Mutating a nanobody against a Collinsella DUF559 domain-containing protein

The target was a DUF559 domain-containing protein from unclassified Collinsella.

Target sequence (possibly a single domain): MRYGNRFIAVSQLVPLGAASPFEVEAYLLLALPRSLGGEGFCGIELNVEVMLSTSARAIVGKSRVYIDLLLFSPDGRRQVAIECQGKASHGRAGDGLRDADRMTALQAMGYDVILLTHRQISDEDRFRAIVKAVCRMLDAEYRDKSSDEQRAETLLRSELFVDWTKLGVIDGKMPVRHKTARSWTAAVLSE

Starting nanobody (numbered sequentially, not by an antibody scheme): QVQLQESGGGLVQAGDSLRLSCTTSGSISSINRIGWFRQAPGEEREFGASITRNGRPFYADSVKGRFTISRDNAKNTVYLQMNSLKAEDTAVYYCAAIINGPSFGEEAIDYWGQGTQVTVSS

This is the structural model for those sequences.
Amino acid sequence: MRYGNRFIAVSQLVPLGAASPFEVEAYLLLALPRSLGGEGFCGIELNVEVMLSTSARAIVGKSRVYIDLLLFSPDGRRQVAIECQGKASHGRAGDGLRDADRMTALQAMGYDVILLTHRQISDEDRFRAIVKAVCRMLDAEYRDKSSDEQRAETLLRSELFVDWTKLGVIDGKMPVRHKTARSWTAAVLSE
Amino acid sequence: QVQLQESGGGLVQAGDSLRLSCTTSGSISSINRIGWFRQAPGEEREFGASITRNGRPFYADSVKGRFTISRDNAKNTVYLQMNSLKAEDTAVYYCAAIINGPSFGEEAIDYWGQGTQVTVSS
Repeated sequence: MRYGNRFIAVSQLVPLGAASPFEVEAYLLLALPRSLGGEGFCGIELNVEVMLSTSARAIVGKSRVYIDLLLFSPDGRRQVAIECQGKASHGRAGDGLRDADRMTALQAMGYDVILLTHRQISDEDRFRAIVKAVCRMLDAEYRDKSSDEQRAETLLRSELFVDWTKLGVIDGKMPVRHKTARSWTAAVLSE
Repeated sequence: QVQLQESGGGLVQAGDSLRLSCTTSGSISSINRIGWFRQAPGEEREFGASITRNGRPFYADSVKGRFTISRDNAKNTVYLQMNSLKAEDTAVYYCAAIINGPSFGEEAIDYWGQGTQVTVSS
């Protein structure tokens, strides 16, 4: 699946550590301000190394795992681990574990874990239900989006989930990555 | 077993600053979360601040903006810089650590220090 020029520019706002297009999509939908179509979760950490307890090590035979996205309550007393389903092994942070083993290890250590699927992220209503669940796990209140915030989300999603094979078939060429990402980044950060 | 030793407590006046230290007996880089709880006389112990292995700080609302937690891995030490102190900050301050796991609640703490008294006179 290919990404458009606006998505490529916005994806450069993602902190180092995102390993796949799915992780970038999830990060942007969760972290971007509501005015830009996201949910406004601040301080999401990517590819977080977690040292396993003795019991978790016994379950999976590894000393550590890596959380795809880690969300914190404002006081840090609550955390939610979001695992992006079906990701490929990552060279820098690869722990060599299957999704199920990683989830089991994290749950054994007391993490609240959500396995995020493509179906859940691509559907606004399903994703909203996931966001509400995250808020409950973080002991945070979910605020309904305004009409402007809903329109911003719809626009963001139109950039994230476009069928690039149709665009490439029409002109026979794929979109070229754009050098305007820095100026777009400045406009986003000034808000 | 990890040992935690606090220092830097004392008597100060409202508006003053004070810096607490917590030194660990082992490598601080092996500790998932370390931070501070405090207990005023007759009250339950409450969360003050914590810092993760990656240096991410967290604060109780009552101290946010006035307290800063930091860590020095080379010295195996965590610091709590307390500015603009108020009488309500008077408490015994306990260093607390979790080796593994996500929660920094009192019941989840693996190791406690002995405590250091901070008294803020008005």

The structures and binding outcomes here are all predictions, with no measured affinities behind them.

Round 1. The nanobody mutations F58L in CDR2 and S103V in CDR3 were together predicted to weaken binding greatly. F58 had rested against target F72, D75 and G76, while S103 only grazed target R77. The variant could not be placed reliably on the target. F58 had more to lose, but the pairing left the cause open, and the starting design remained the incumbent.

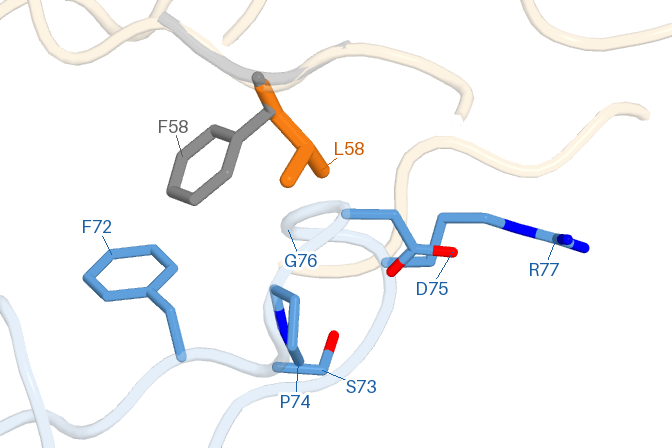
F58L overlaid on the earlier design's pose, with the old side chain gray, the new one orange and target residues F72 through R77 blue. Only one of the repeated predictions is pictured each time, with dashes for its possible hydrogen bonds; the text follows the consensus of the predictions, so the two can differ.

Round 2. R53G and F58H, both in CDR2, came out far behind in the prediction. Glycine removed the side chain that had formed a salt bridge with target E49, and histidine put a smaller, more polar ring where F58 had met target F72. No dependable binding geometry emerged, and either mutation could have been responsible.

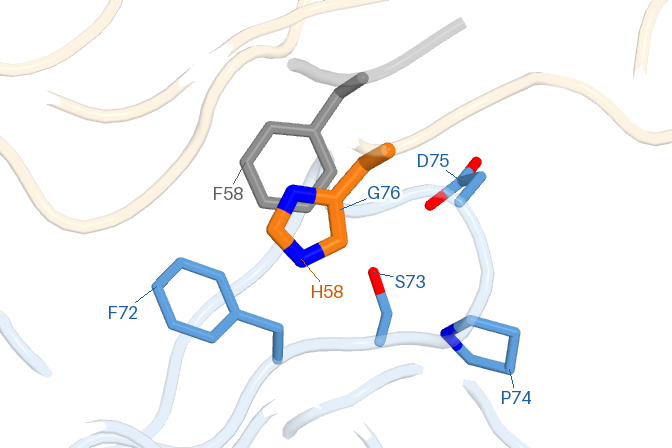
F58H beside target F72, S73, P74, D75 and G76.

Round 3. R53V alone was expected to reduce affinity. Arginine had paired with target E49, whereas the short, uncharged valine made no lasting contact. This suggested that reaching that glutamate was useful.

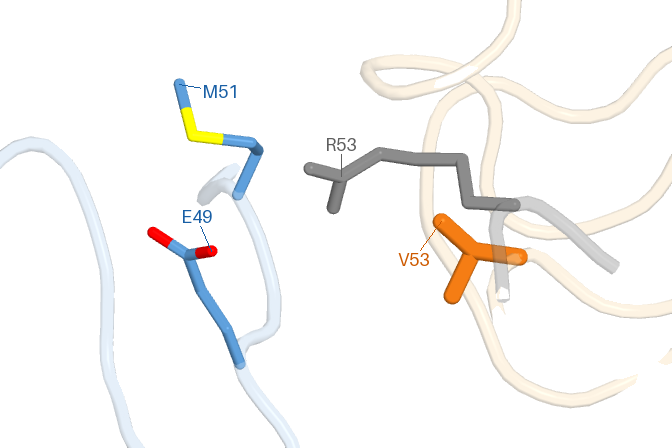
R53V with target E49 and M51.

Round 4. Combining N54W in CDR2 with P102F in CDR3 was computed to be unfavorable. Tryptophan lay against target E45 and V48, which asparagine had only brushed. Proline had contacted target Q79, G110 and Y111; phenylalanine gave up G110, added V48, L70 and F72, and kept the hydrogen bond from its backbone to Q79. The backbone of binder S103 also bonded to Q79, while binder R56 lost its hydrogen bond to the backbone of target G43. Given the broader packing, the contacts did not readily explain the setback.

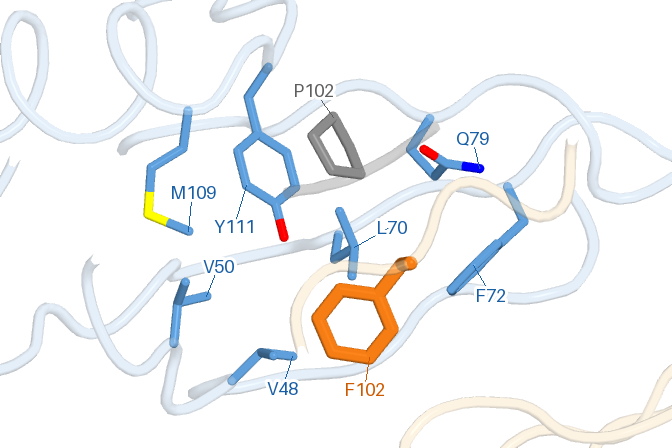
P102F among target V48, L70, F72, Q79 and Y111.

Round 5. F58Y was predicted to weaken binding sharply. Tyrosine adds only a hydroxyl, yet the variant had no reliable placement. One plausible reading was that the site formed by target F72, D75 and G76 fitted phenylalanine too closely to accept an extra polar group.

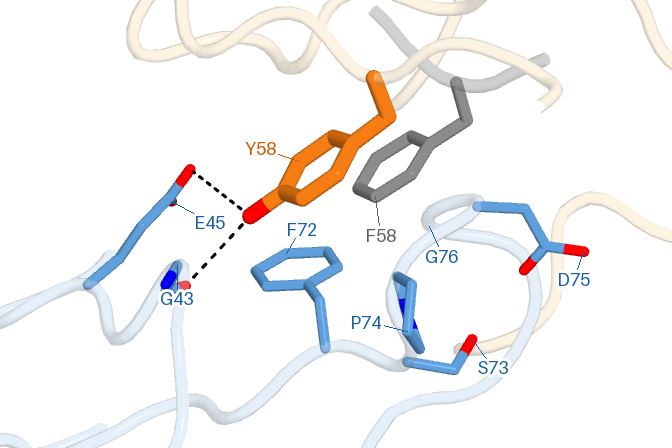
F58Y near target G43, E45, F72, D75 and G76.

Round 6. With P102Q, the design fell far behind in the prediction. Proline had sat against target Q79, G110 and Y111, and no trustworthy complex was obtained with glutamine. Proline restricts backbone motion, so its replacement may have changed how this version of CDR3 met the target.

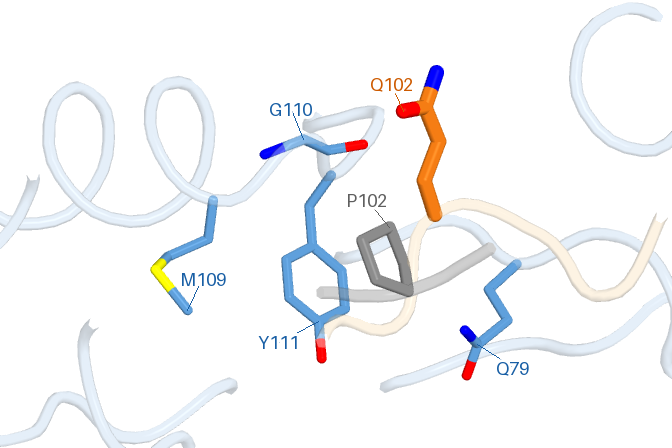
P102Q with target Q79, M109, G110 and Y111.

Round 7. N100M in CDR3 left predicted affinity essentially unchanged. Asparagine had hydrogen-bonded to the backbone of target M51 and touched target S53. Methionine instead packed against target L52, S53 and M109, and binder framework residue F47 picked up target R77. Trading a polar bond for packing appeared to be an even exchange, and the mutation was not kept.

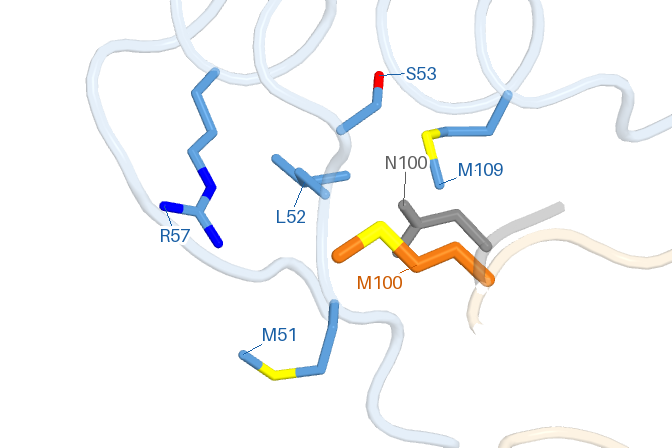
N100M alongside target M51, L52, S53 and M109.

Round 8. N54R was expected to enhance affinity. Where asparagine had skimmed target E45 and V48, arginine hydrogen-bonded to the backbone of target L46 and lay against V48. Binder T52 also gained contact with target F72. A long side chain tipped with hydrogen-bond donors probably suited this strand, offering both packing and access to a backbone carbonyl in an acidic neighborhood. The N54R design became the incumbent.

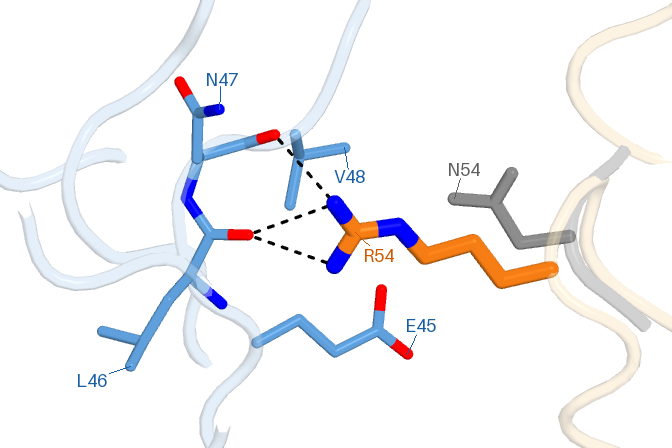
N54R next to target E45, L46, N47 and V48.

Round 9. F58I, made on the new incumbent, was computed to be strongly unfavorable. The ring that had covered target F72, D75 and G76 gave way to a branched aliphatic group, and the binding geometry became uncertain. Taken with F58Y, this implied that the site needed phenylalanine's particular shape as well as its hydrophobicity.

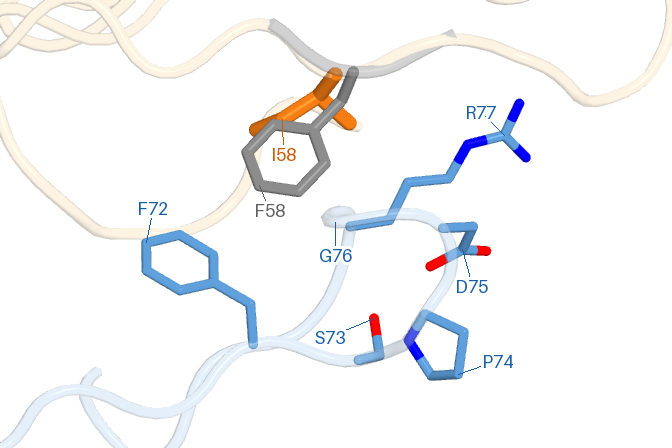
F58I with the target segment from F72 to R77.

Round 10. P102D was expected to reduce affinity substantially. Aspartate stayed against target Q79 and Y111 and hydrogen-bonded to the backbones of target Q79 and D112, but its negative charge sat close to that of D112. Binder G101 and F104 gained backbone bonds to target M109 and R77, respectively. Meanwhile, binder R53 lost its salt bridge to target E49, and binder R54 and N100 lost their bonds to target L46 and M51. Charge repulsion and these more distant losses probably outweighed the gains.

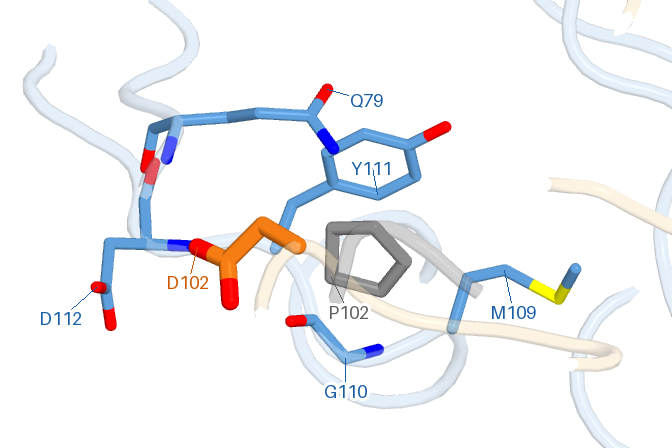
P102D amid target Q79, M109, G110, Y111 and D112.

Round 11. T52E in CDR2 came out behind in the prediction. Glutamate preserved threonine's contact with target F72 but brought a negative charge near target E45, and binder R54 lost its bond to target L46. New contacts from binder F47 to target D75 and from binder F104 to target R77 did not compensate. Repulsion from E45 was a likely cause.

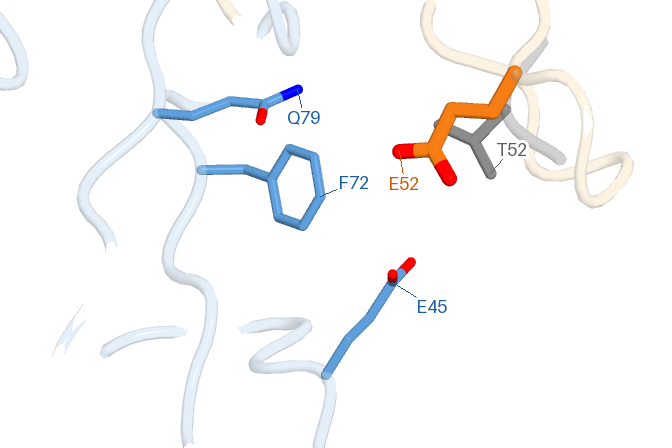
T52E with target E45, F72 and Q79.

Round 12. R56L in CDR2 and S103N in CDR3 were jointly predicted to strengthen binding. Leucine gave up arginine's salt bridge to target E45 and its bond to the backbone of target G43, but packed against G43, E45 and F72. Binder T52 now hydrogen-bonded to E45 and binder R54 leaned against it, while binder N100 left target S53. Position 103 went from a faint touch on target R77 to no persistent contact. The rearrangement around E45 offered a plausible explanation, although neither mutation was tested alone. Both were carried forward.

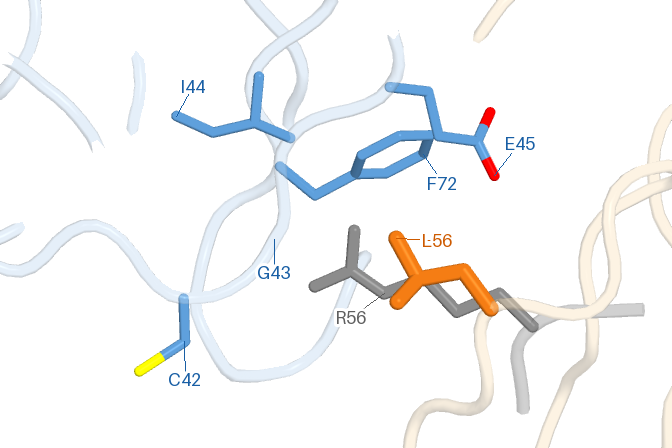
R56L beside target G43, I44, E45 and F72.

Round 13. R33L in CDR1 was computed to be unfavorable. Arginine had hydrogen-bonded to the backbone of target G76, which a leucine side chain cannot do, and leucine made only glancing contact with target Q79. The backbone of binder F104 gained a bond to target R77, apparently too little to offset the loss.

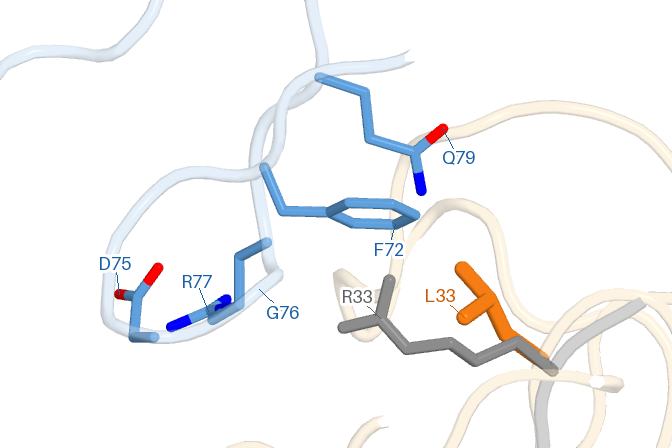
R33L near target F72, D75, G76, R77 and Q79.

Round 14. The CDR3 pair P102E and G105L came out ahead in the prediction. Glutamate kept only proline's contact with target G110, giving up Y111 and the bond to Q79. The backbone of binder G101 took over bonding to Q79 and also paired with the backbone of target M109. Leucine rested on target R77, where glycine had made no stable contact, and binder N103 met target R78. The long hydrocarbon stems of these arginines can serve as packing surfaces. Proline was thus replaceable in this setting, though whether glutamate helped or was merely tolerated remained unresolved. Both mutations joined the incumbent.

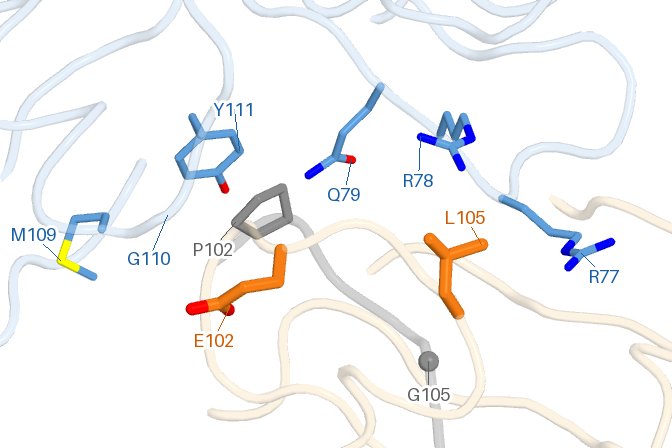
P102E and G105L with target R77, R78, Q79, M109, G110 and Y111.

Round 15. N32G in CDR1 with F104K in CDR3 was predicted to weaken binding severely. N32 had lightly touched target Q79 and Y111, and glycine held no contact. F104 had both packed against target R77 and bonded with it backbone to backbone, whereas lysine lay against R78. Binder G101, E102 and N103 lost their respective contacts with target M109, G110 and R78. New hydrogen bonds from binder E102 and N103 to target Q79 and D112, and a salt bridge from binder E106 to R77, did not rescue the design. Losing the ring may have unsettled CDR3, but glycine's flexibility in CDR1 could also have contributed.

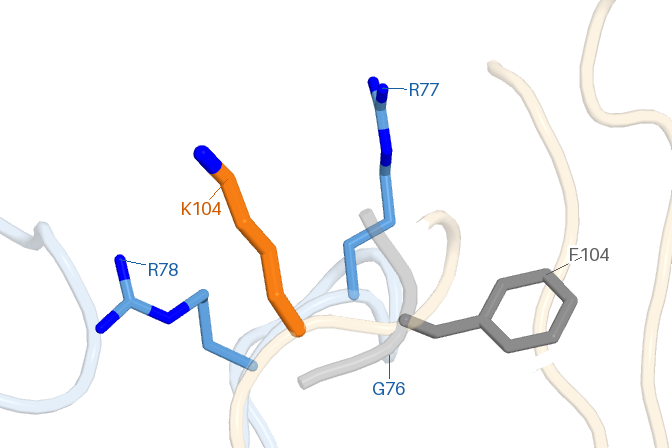
F104K beside target G76, R77 and R78.

Round 16. T52K and R54H together were expected to reduce affinity by a wide margin. T52 had bonded to target E45 and touched F72, while R54 had lain along target E45 and V48 and bonded to the L46 backbone. The variant gave no reliable complex. Lysine may have been too long or histidine too short, and placing a positive residue at the position facing E45 was evidently not enough.

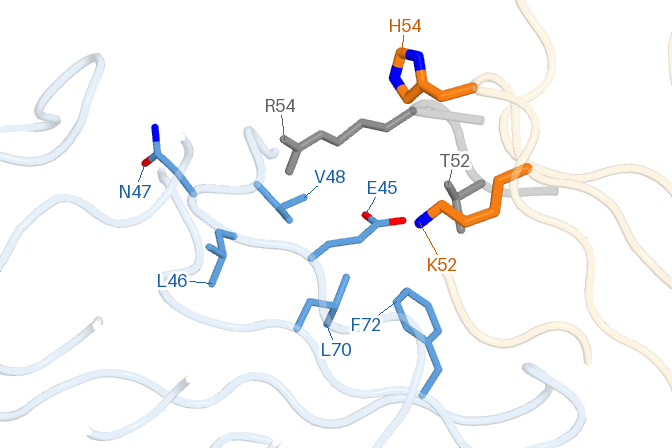
T52K and R54H among target E45, L46, V48, L70 and F72.

Round 17. R53K with L56M came out about level in the prediction. R53, which by now hydrogen-bonded to the backbone of target E49, became a lysine with no sustained contact. Methionine retained leucine's packing against target E45 and F72 and added G43. The mutations may each have been neutral or may have offset one another, and the incumbent stayed.

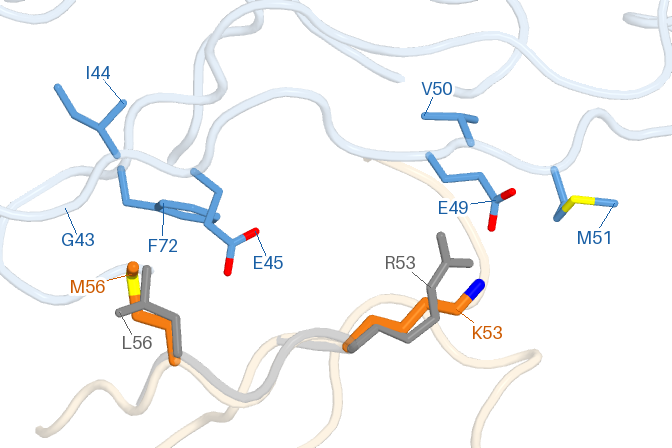
L56M and R53K with target G43, E45, E49, M51 and F72.

The best design was the one from round 14, carrying N54R, R56L, P102E, S103N and G105L. It was predicted to bind far more strongly than the starting nanobody, and its interface was modelled with confidence.

Final sequence: QVQLQESGGGLVQAGDSLRLSCTTSGSISSINRIGWFRQAPGEEREFGASITRRGLPFYADSVKGRFTISRDNAKNTVYLQMNSLKAEDTAVYYCAAIINGENFLEEAIDYWGQGTQVTVSS

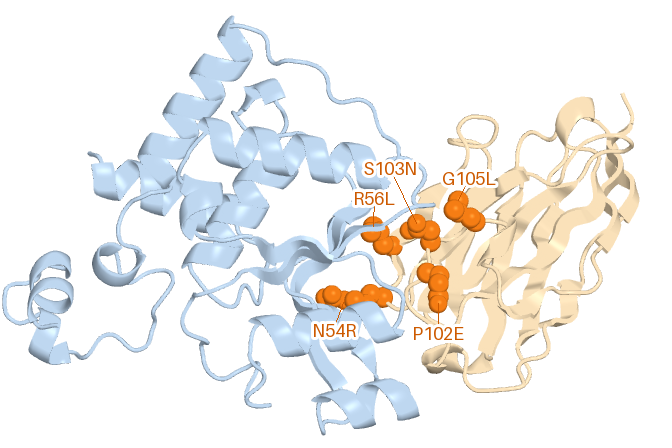
The whole final complex, with the target pale blue, the binder pale orange and the side chains that differ from the start shown as orange spheres.

Overall, the predictions favored a binder that covered target F72 and the loop following it, with CDR2 along target E45 to E49 and CDR3 against target R77 to Q79, M109 and G110. The clearest preference was for phenylalanine at binder position 58, since every variant that replaced it fell far behind. Arginine was favored at binder positions 33 and 54, where it reached the target backbone at G76 and L46. At 53 it did better than valine, although lysine was tolerated alongside L56M. Around target E45 and F72, the preferred combination was a small hydrogen-bonding threonine at binder 52 and a hydrophobic residue, such as leucine, at 56.

In CDR3, the predictions favored backbone hydrogen bonds from G101 and F104, with N103 against target R78 and the hydrophobic F104 and L105 against target R77. That evidence came from paired mutations, so it supported the arrangement more firmly than any single residue. The predictions argued against acidic side chains close to target E45 or D112, and against replacing binder P102 in isolation: it was exchanged with a predicted gain only as P102E together with G105L.